Student: The target is the transcriptional regulatory protein tcrA from Sphingobacterium.

Target sequence: MIEKSKKERKMFRIILVDDDKISSFLLEKMLEYLKMGNVFEKFLNGSEFLNWLDLQQDHDHSYLVFLDIMMPIMDGWEVMEGLKRHRLCKRVSVIMVSSSLSPSDRKMAMENGMVLEYLTKPVRLNELERLRTFLG

Starting minibinder sequence: SRTSAGMNPEEKEELKKEYDSKFTQLKDILVAHKKSEKTKAEIRAEMEALKQEAFAKVDAGEADSEKDFAAITDKAFEKYYNQ

Here is the predicted structure of the unmutated complex.
């Protein structure tokens, strides 16, 4: 059988969930600049993201989600609770993004197994570049 | 994408508020990466100058908000982060 059947690296679909369109645009440009991948989808609130995820098929993709904590309607903590119960939870990895400098917020985020990292705003290029190790 | 062609003065002022927020956020990202106060001051001055140029384009009916800011962002990253 041909090489495609073994050790193929999964491509993450990059998702941005942030109520601030400018913040999302700049993060997208930073990712493009670093050649870390194109953003697949952007959502202005957590509820729309979770609804969208419900429609995705189980076997197709893995997702890397940059998730803002401070959002109206459904904040990032509430989105994390929804993800923990979601059928696709094992296909989702999360980068939390926050204006909060609170060590307790960082600690709580990092205790969740889906969370790969916690970034404070403004997001720095060198911090984002270090995430490359998660993408392979 | 919003262009300023045909906008009335109130619409132009709202677009300028959007630009102001865009330039503030870009400036904050660029400054946060730097250690030198001299370099930070240079970034702030350049972002202010570019913002005023963008405002002039809005007033002249020549602005394309999405394209204008994307081009500025690309050049700023190239100048300050691709070292």
């Amino acid at each position: 059988m041909i090489e495609k059947s073994k050790k193929e690296r999964k491509m993450f679909r990059i998702i941005l969930v942030d109520d601030d369109k400018i913040s999302s645009f700049l993060l997208e440009k930073m990712l493009e600049y670093l050649k870390m991948g194109n953003v697949f989808e952007k959502f202005l609130n957590g509820s729309e993201f979770l609804n969208w995820l419900d429609l995705q098929q189980d076997h197709d993709h893995s997702y890397l989600v940059f998730l803002d904590i401070m959002m109206p309607i459904m904040d990032g903590w509430e989105v994390m609770e929804g993800l923990k119960r979601h059928r696709l939870c094992k296909r989702v990895s999360v980068i939390m993004v926050s204006s909060s400098l609170s060590p307790s917020d960082r600690k709580m985020a990092m205790e969740n197994g889906m969370v790969l990292e916690y970034l404070t705003k403004p997001v720095r290029l060198n911090e984002l570049e270090r995430l490359r190790t998660f993408l392979g | 994408s919003r262009t300023s062609a045909g906008m009335n003065p109130e619409e132009k002022e709202e677009l300028k508020k959007e630009y102001d927020s865009k330039f503030t956020q870009l400036k904050d990202i660029l400054v946060a990466h730097k250690k030198s106060e001299k370099t930070k001051a240079e970034i702030r001055a350049e972002m202010e100058a570019l913002k005023q140029e963008a405002f002039a384009k809005v007033d002249a009916g020549e602005a394309d908000s999405e394209k204008d800011f994307a081009a500025i962002t690309d050049k700023a990253f190239e100048k300050y982060y691709n070292q």

Tutor: Every structure and binding outcome here is a computational prediction, not an assay result.

Student: What does Q25Y, in the binder's first helix, do?

Tutor: It is predicted to destabilize the complex greatly. In the parent, meaning the best design so far, Gln25 hydrogen-bonds to target Asp20 and rests against target Ile22. The variant has no reliable binding position. A rigid aromatic ring may be unable to reproduce the polar contact of glutamine's amide.

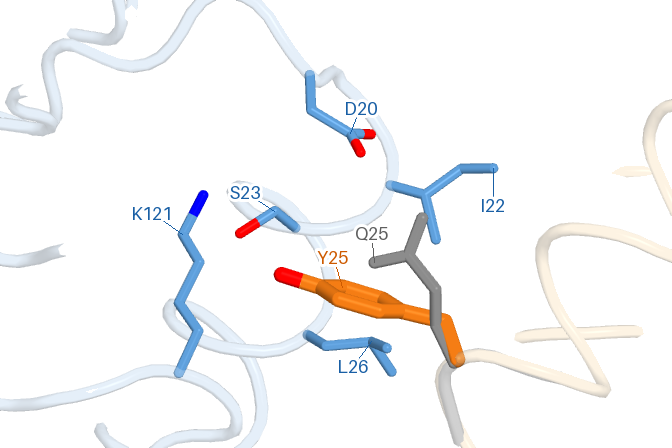
Q25Y overlaid on the parent's pose near target Asp20 and Ile22, with the old side chain gray, the new one orange and target residues blue. These views use one predicted model apiece and draw its polar contacts as dashes; some don't hold up in repeat predictions, and the text doesn't count them.

Student: And N82M, in the loop at the binder's end?

Tutor: The predicted complex is much less stable. Binder Asn82 only grazes target Tyr33, yet with hydrophobic methionine replacing that polar side chain, the binder cannot be placed with confidence. So faint a contact doesn't explain the loss.

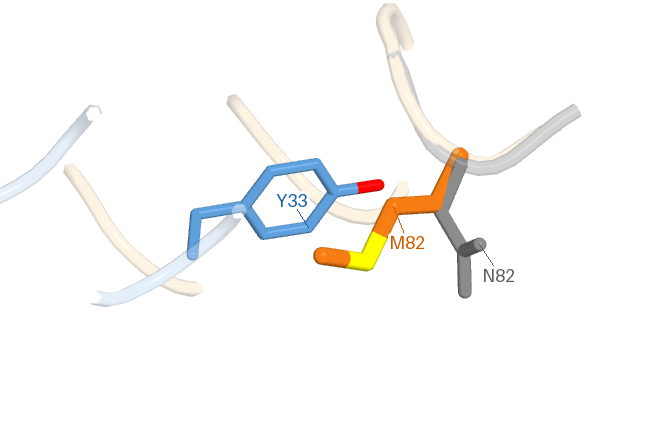
N82M laid onto the parent's pose beside target Tyr33.

Student: What about Y81F, in the binder's third helix?

Tutor: On this parent, it is predicted to destabilize the complex sharply. Binder Tyr81 lies against target Tyr33 and Leu125. Phenylalanine keeps the ring and drops only the hydroxyl, but the variant's placement is uncertain, so there are no dependable new contacts to explain the result.

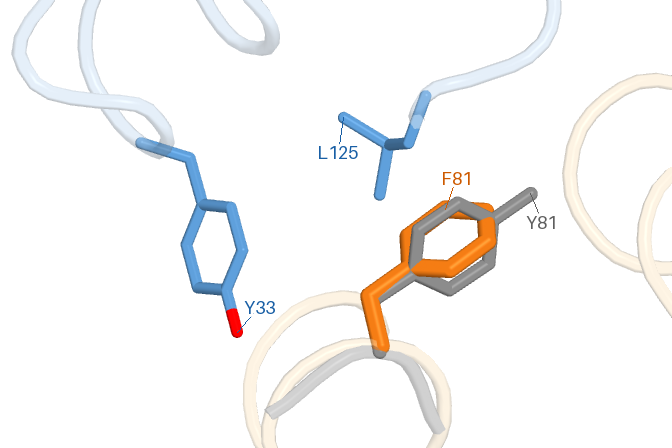
Y81F superimposed on the parent's pose, with target Tyr33 and Leu125.

Student: How does E18L, in the first helix, fare?

Tutor: Strong destabilization is predicted. Binder Glu18 just brushes target Ile22. Leucine might seem a natural partner for isoleucine, but no clear binding arrangement emerges. The glutamate may matter for its charge, though its contacts don't show how.

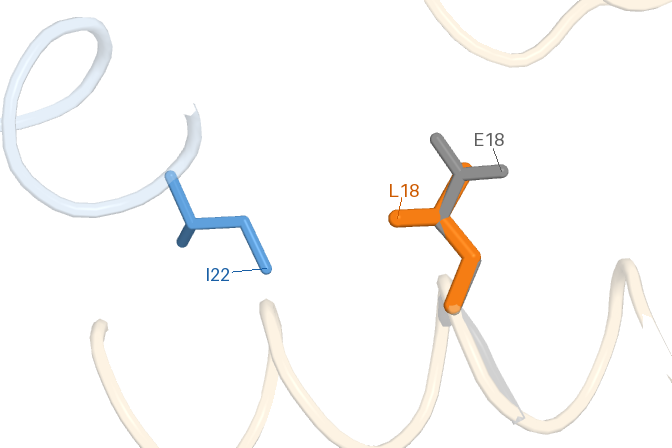
E18L overlaid on the parent's pose next to target Ile22.

Student: What happens with Q25L?

Tutor: It is expected to make the complex far less stable. Leucine is close to glutamine in size and could in principle pack against target Ile22, but its side chain cannot hydrogen-bond to target Asp20. That may be why the variant finds no convincing position.

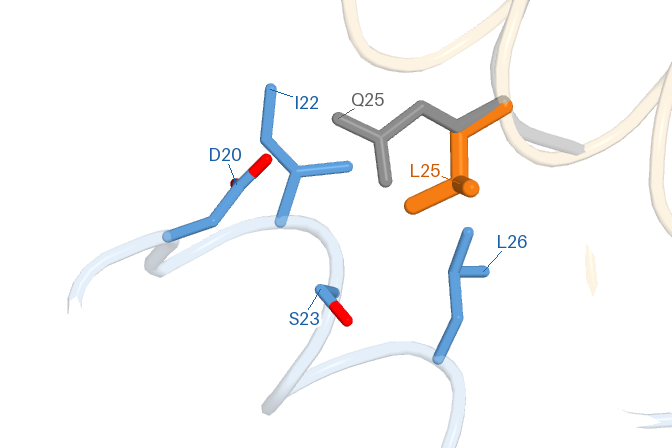
Q25L laid onto the parent's pose among target Asp20, Ile22, Ser23 and Leu26.

Student: And F69R, in the third helix?

Tutor: The prediction is a large destabilization. Binder Phe69 sits against target Phe25 and Leu26, while the arginine variant has no well-defined placement. This hydrophobic patch probably offers little to compensate a charged group for losing its surrounding water.

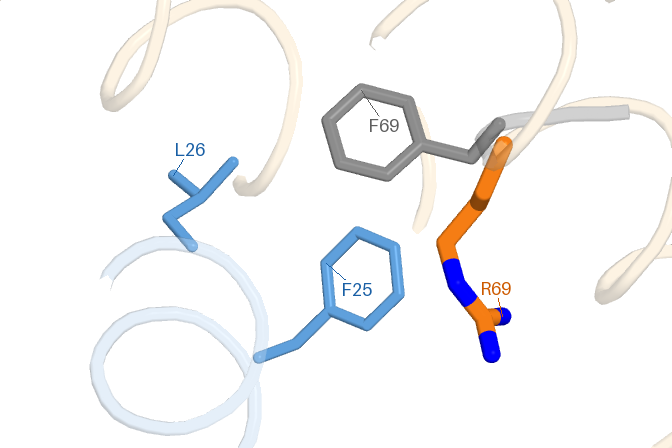
F69R superimposed on the parent's pose by target Phe25 and Leu26.

Student: What does H33Q, in the first helix, do?

Tutor: It is predicted to stabilize the complex, and this variant becomes the parent. Binder His33 hardly reaches target Asn126. Gln33 instead hydrogen-bonds to the backbone of target Val123 and Leu125 and packs against target Arg124. Its flexible amide can both donate and accept hydrogen bonds, and plausibly reaches this backbone more easily than a histidine ring.

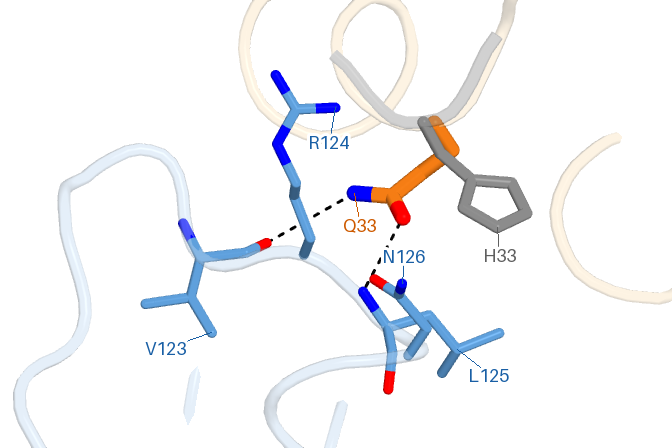
H33Q with target Val123, Arg124, Leu125 and Asn126.

Student: On that parent, what about Q25M?

Tutor: A much less stable complex is predicted. Here binder Gln25 touches target Ile22 and hydrogen-bonds to target Asp20 and the backbone of Ser23. Met25 packs against target Ile22, Ser23 and Leu26, but the hydrogen bonds are gone. Together with the tyrosine and leucine variants, this suggests that hydrophobic packing cannot replace the amide.

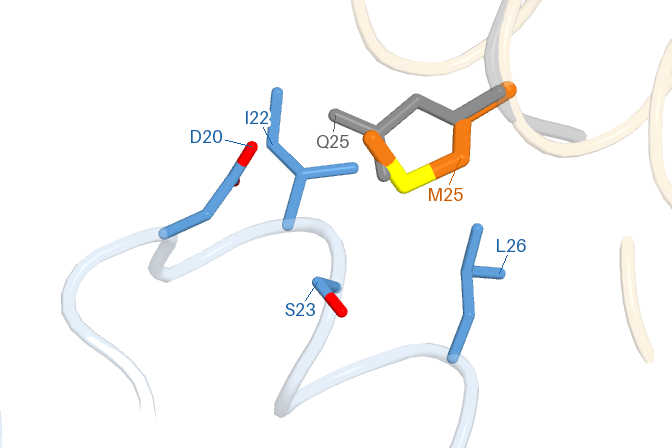
Q25M with target Asp20, Ile22, Ser23 and Leu26.

Student: How does Y81F fare with Gln33 in the binder?

Tutor: This time it is predicted to stabilize the complex greatly, so the parent becomes H33Q/Y81F. Binder Phe81 keeps tyrosine's contacts with target Tyr33 and Leu125 and adds target Met30, a largely hydrophobic setting that suits a plain ring. The same mutation has the opposite effect on the starting design, and only H33Q separates the backgrounds. Perhaps Gln33 anchors the binder well enough for the ring to settle in.

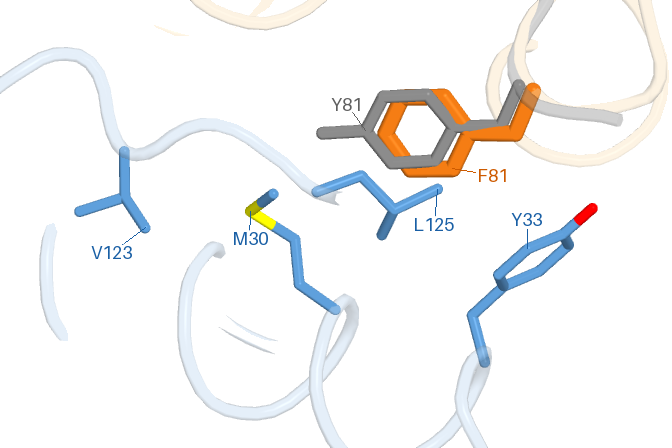
Y81F with target Met30, Tyr33, Val123 and Leu125.

Student: And K75D, in the third helix?

Tutor: That is predicted to destabilize the complex. Neither Lys75 nor Asp75 of the binder makes a lasting contact with the target, yet the binder sits differently. Reversing the charge may act indirectly, but the contacts leave the cause open.

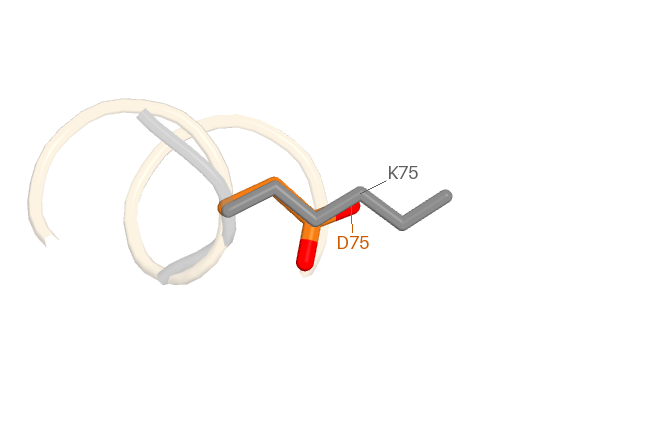
K75D with the parent laid onto the new pose and no target residue near enough to draw.

Student: What about A32I, in the first helix?

Tutor: The modelled complex is strongly destabilized. Binder Ala32 rests on target Pro122 and makes a backbone hydrogen bond with target Arg124. The variant binds in a different arrangement, with Ile32 against target Tyr33 and Leu125. Losing the hold on the target's loop may be costly, but since the whole binder moves, this doesn't prove that isoleucine cannot fit.

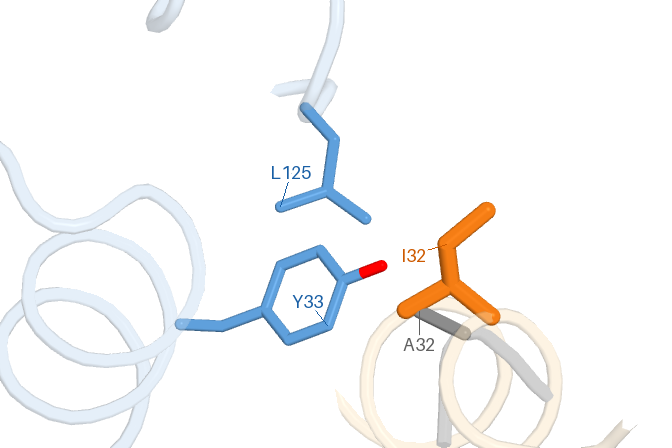
A32I with the parent laid onto the new pose, near target Tyr33 and Leu125.

Student: What does S21L do, in the same helix?

Tutor: It lowers the predicted stability of the complex. Binder Ser21 only skims target Ile22, and Leu21 does no more. The larger hydrophobic side chain gains no real packing, though that alone doesn't account for the loss.

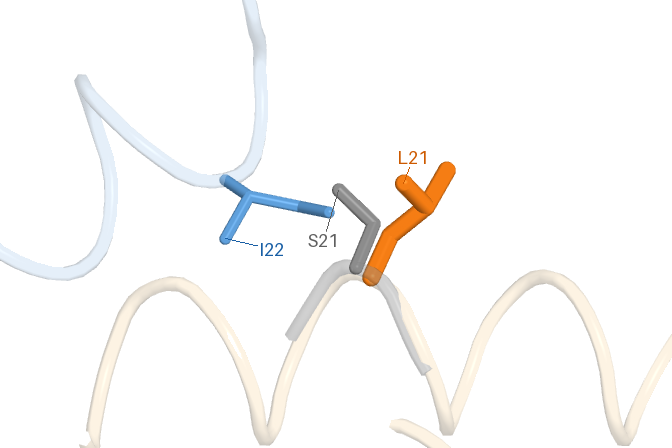
S21L beside target Ile22.

Student: And its neighbor, K22F?

Tutor: This mutation is predicted to stabilize the complex and is carried forward, giving K22F/H33Q/Y81F. Binder Lys22 packs against target Ile22, whereas Phe22 spans target Ile22, Phe25 and Leu26. Binder Phe69 trades target Leu26 for Ile22, and binder Gln33 loses its hydrogen bond to target Val123 and its packing against Arg124. Covering the hydrophobic helix face with an aromatic ring seems to outweigh those losses.

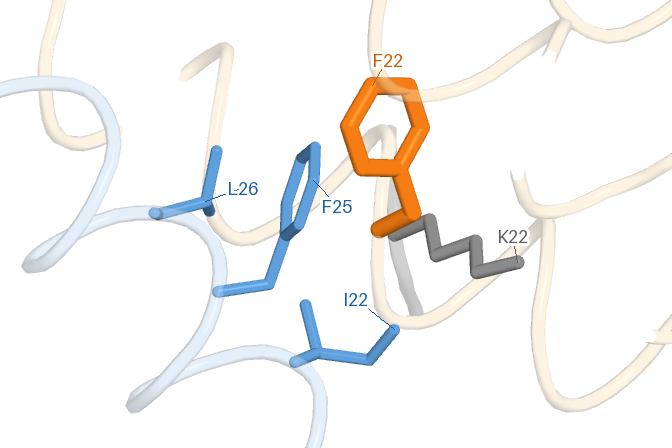
K22F with target Ile22, Phe25 and Leu26.

Student: How does E18R compare with that parent?

Tutor: It is predicted to destabilize the complex severely. Like Glu18, binder Arg18 scarcely meets target Ile22, and the changes lie elsewhere. Binder Ser21, Gln33 and Phe77 gain packing with target Ile22, Leu125 and Leu26, respectively. But binder Ala32 leaves target Pro122, binder Thr73 leaves target Lys29, and binder Asn82 loses a hydrogen bond to target Tyr33. Both leucine and arginine remove a negative charge here, which may be the common cause.

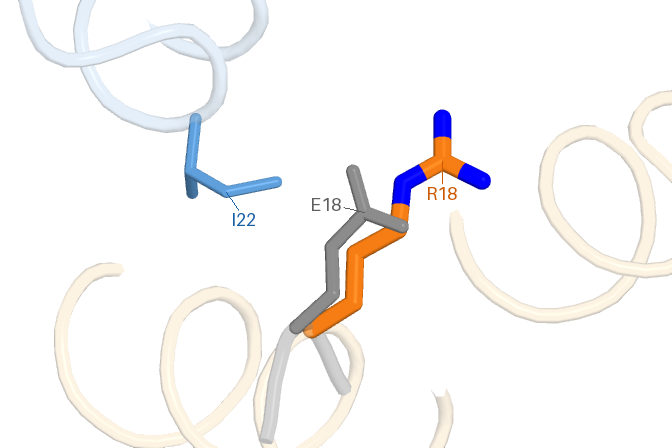
E18R beside target Ile22.

Student: What about A70K, in the third helix?

Tutor: Destabilization is predicted. Binder Ala70 lightly touches target Phe25 and Lys29, while Lys70 brings a positive charge close to that lysine, probably causing repulsion. Binder Ala32, Phe69 and Thr73 lose their respective packing with target Pro122, Phe25 and Lys29. New packing by binder Ser21, Leu26 and Gln33 apparently doesn't compensate.

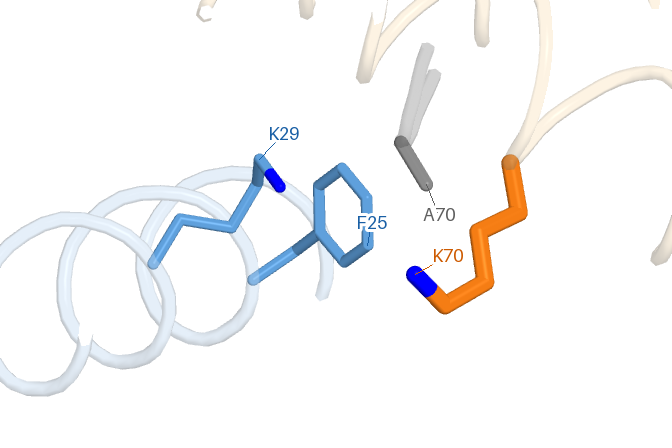
A70K with target Phe25 and Lys29.

Student: What happens with A32V?

Tutor: The predicted stability is about the same, so the parent stays. Binder Val32 keeps alanine's contact with target Pro122 and the backbone hydrogen bond with target Arg124, and also packs against that arginine. Binder Gln33 regains its hydrogen bond to target Val123 and its contact with Arg124. There seems to be room for a branched side chain, but the added contacts bring no clear benefit.

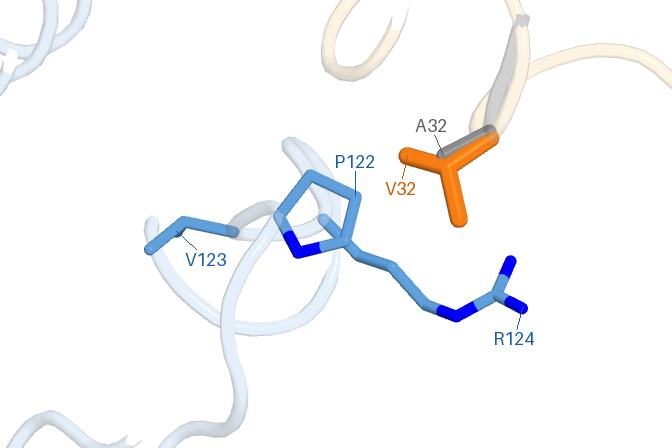
A32V with target Pro122, Val123 and Arg124.

Student: And A32I on the current parent?

Tutor: It is predicted to leave the complex essentially as stable as before, and Ala32 is retained. Binder Ile32 preserves alanine's contacts and adds packing against target Arg124, while binder Gln33 recovers its hydrogen bond to target Val123. This parent differs from the one in the earlier A32I variant only by K22F, so Phe22 may help hold the binder in place.

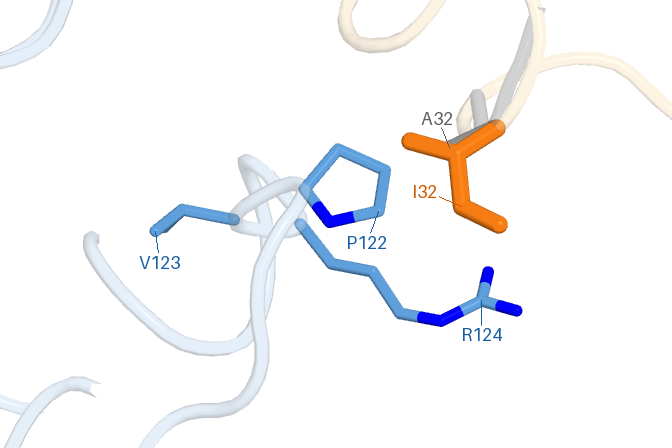
A32I with target Pro122, Val123 and Arg124.

Student: What does F77I, in the third helix, do?

Tutor: The complex is predicted to be heavily destabilized. Binder Phe77 lies across target Lys29, Met30 and Tyr33, whereas Ile77 makes no persistent contact. Binder Phe22 also loses target Phe25, and binder Asn82 loses its hydrogen bond to target Tyr33. The shorter, branched isoleucine probably cannot reach the surface that the ring covers.

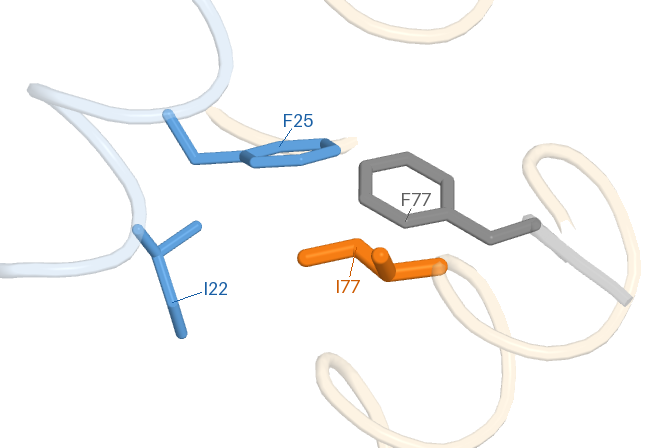
F77I with the parent laid onto the new pose, showing target Ile22 and Phe25.

Student: How about S21V?

Tutor: Little change in stability is predicted, and the parent stands. Binder Val21 packs against target Ile22, which serine only grazes. A small hydrophobic contact here appears to be worth little.

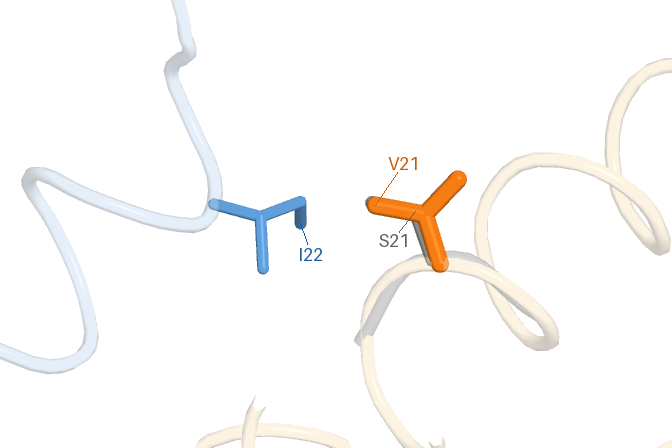
S21V beside target Ile22.

Student: Which design comes out best overall?

Tutor: K22F/H33Q/Y81F, which is predicted to form a far more stable complex than the starting design, with a confidently modelled interface.

Final sequence: SRTSAGMNPEEKEELKKEYDSFFTQLKDILVAQKKSEKTKAEIRAEMEALKQEAFAKVDAGEADSEKDFAAITDKAFEKYFNQ

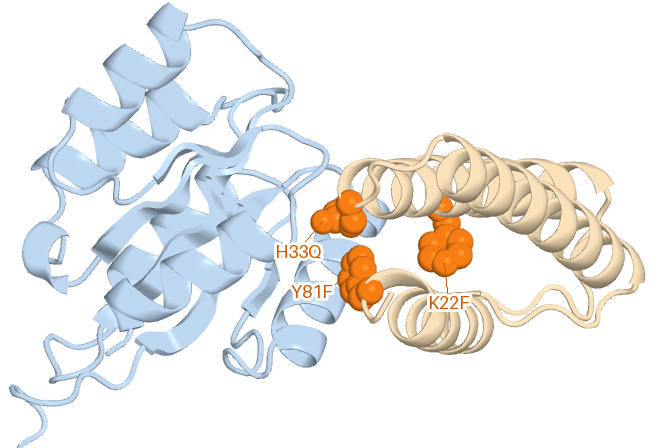
The whole final complex, with the target pale blue, the binder pale orange and the K22F/H33Q/Y81F side chains as orange spheres.

Student: So what does this target want from a binder?

Tutor: The predictions favor aromatic rings over its hydrophobic helical surface. Binder Phe22 and Phe69 cover target Ile22 and Phe25, with Phe22 also reaching target Leu26. Further along, binder Ile29 meets target Leu26 and Met30, binder Phe77 spans target Lys29, Met30 and Tyr33, and binder Phe81 meets target Tyr33 and Leu125. Phe81 is favored over tyrosine only once the binder has Gln33.

Around that packing, they favor well-placed amides: binder Gln25 for target Asp20, binder Gln33 for the backbone of target Leu125, and binder Asn82 for target Tyr33. Binder Ala32 suffices against target Pro122 and Arg124, where larger side chains add no clear gain. Binder Asp28 also touches target Pro122, and target Lys29 packs against binder Thr73 and forms a salt bridge with binder Asp74, though no variant tests those positions.

On the binder, the predictions argue against trading Gln25 or Asn82 for a hydrophobic residue, replacing the rings of Phe69 or Phe77, or putting a positive charge at position 70, near target Lys29. They also favor keeping binder Glu18 and Lys75 and a small residue at position 21, even though these make little or no contact with the target.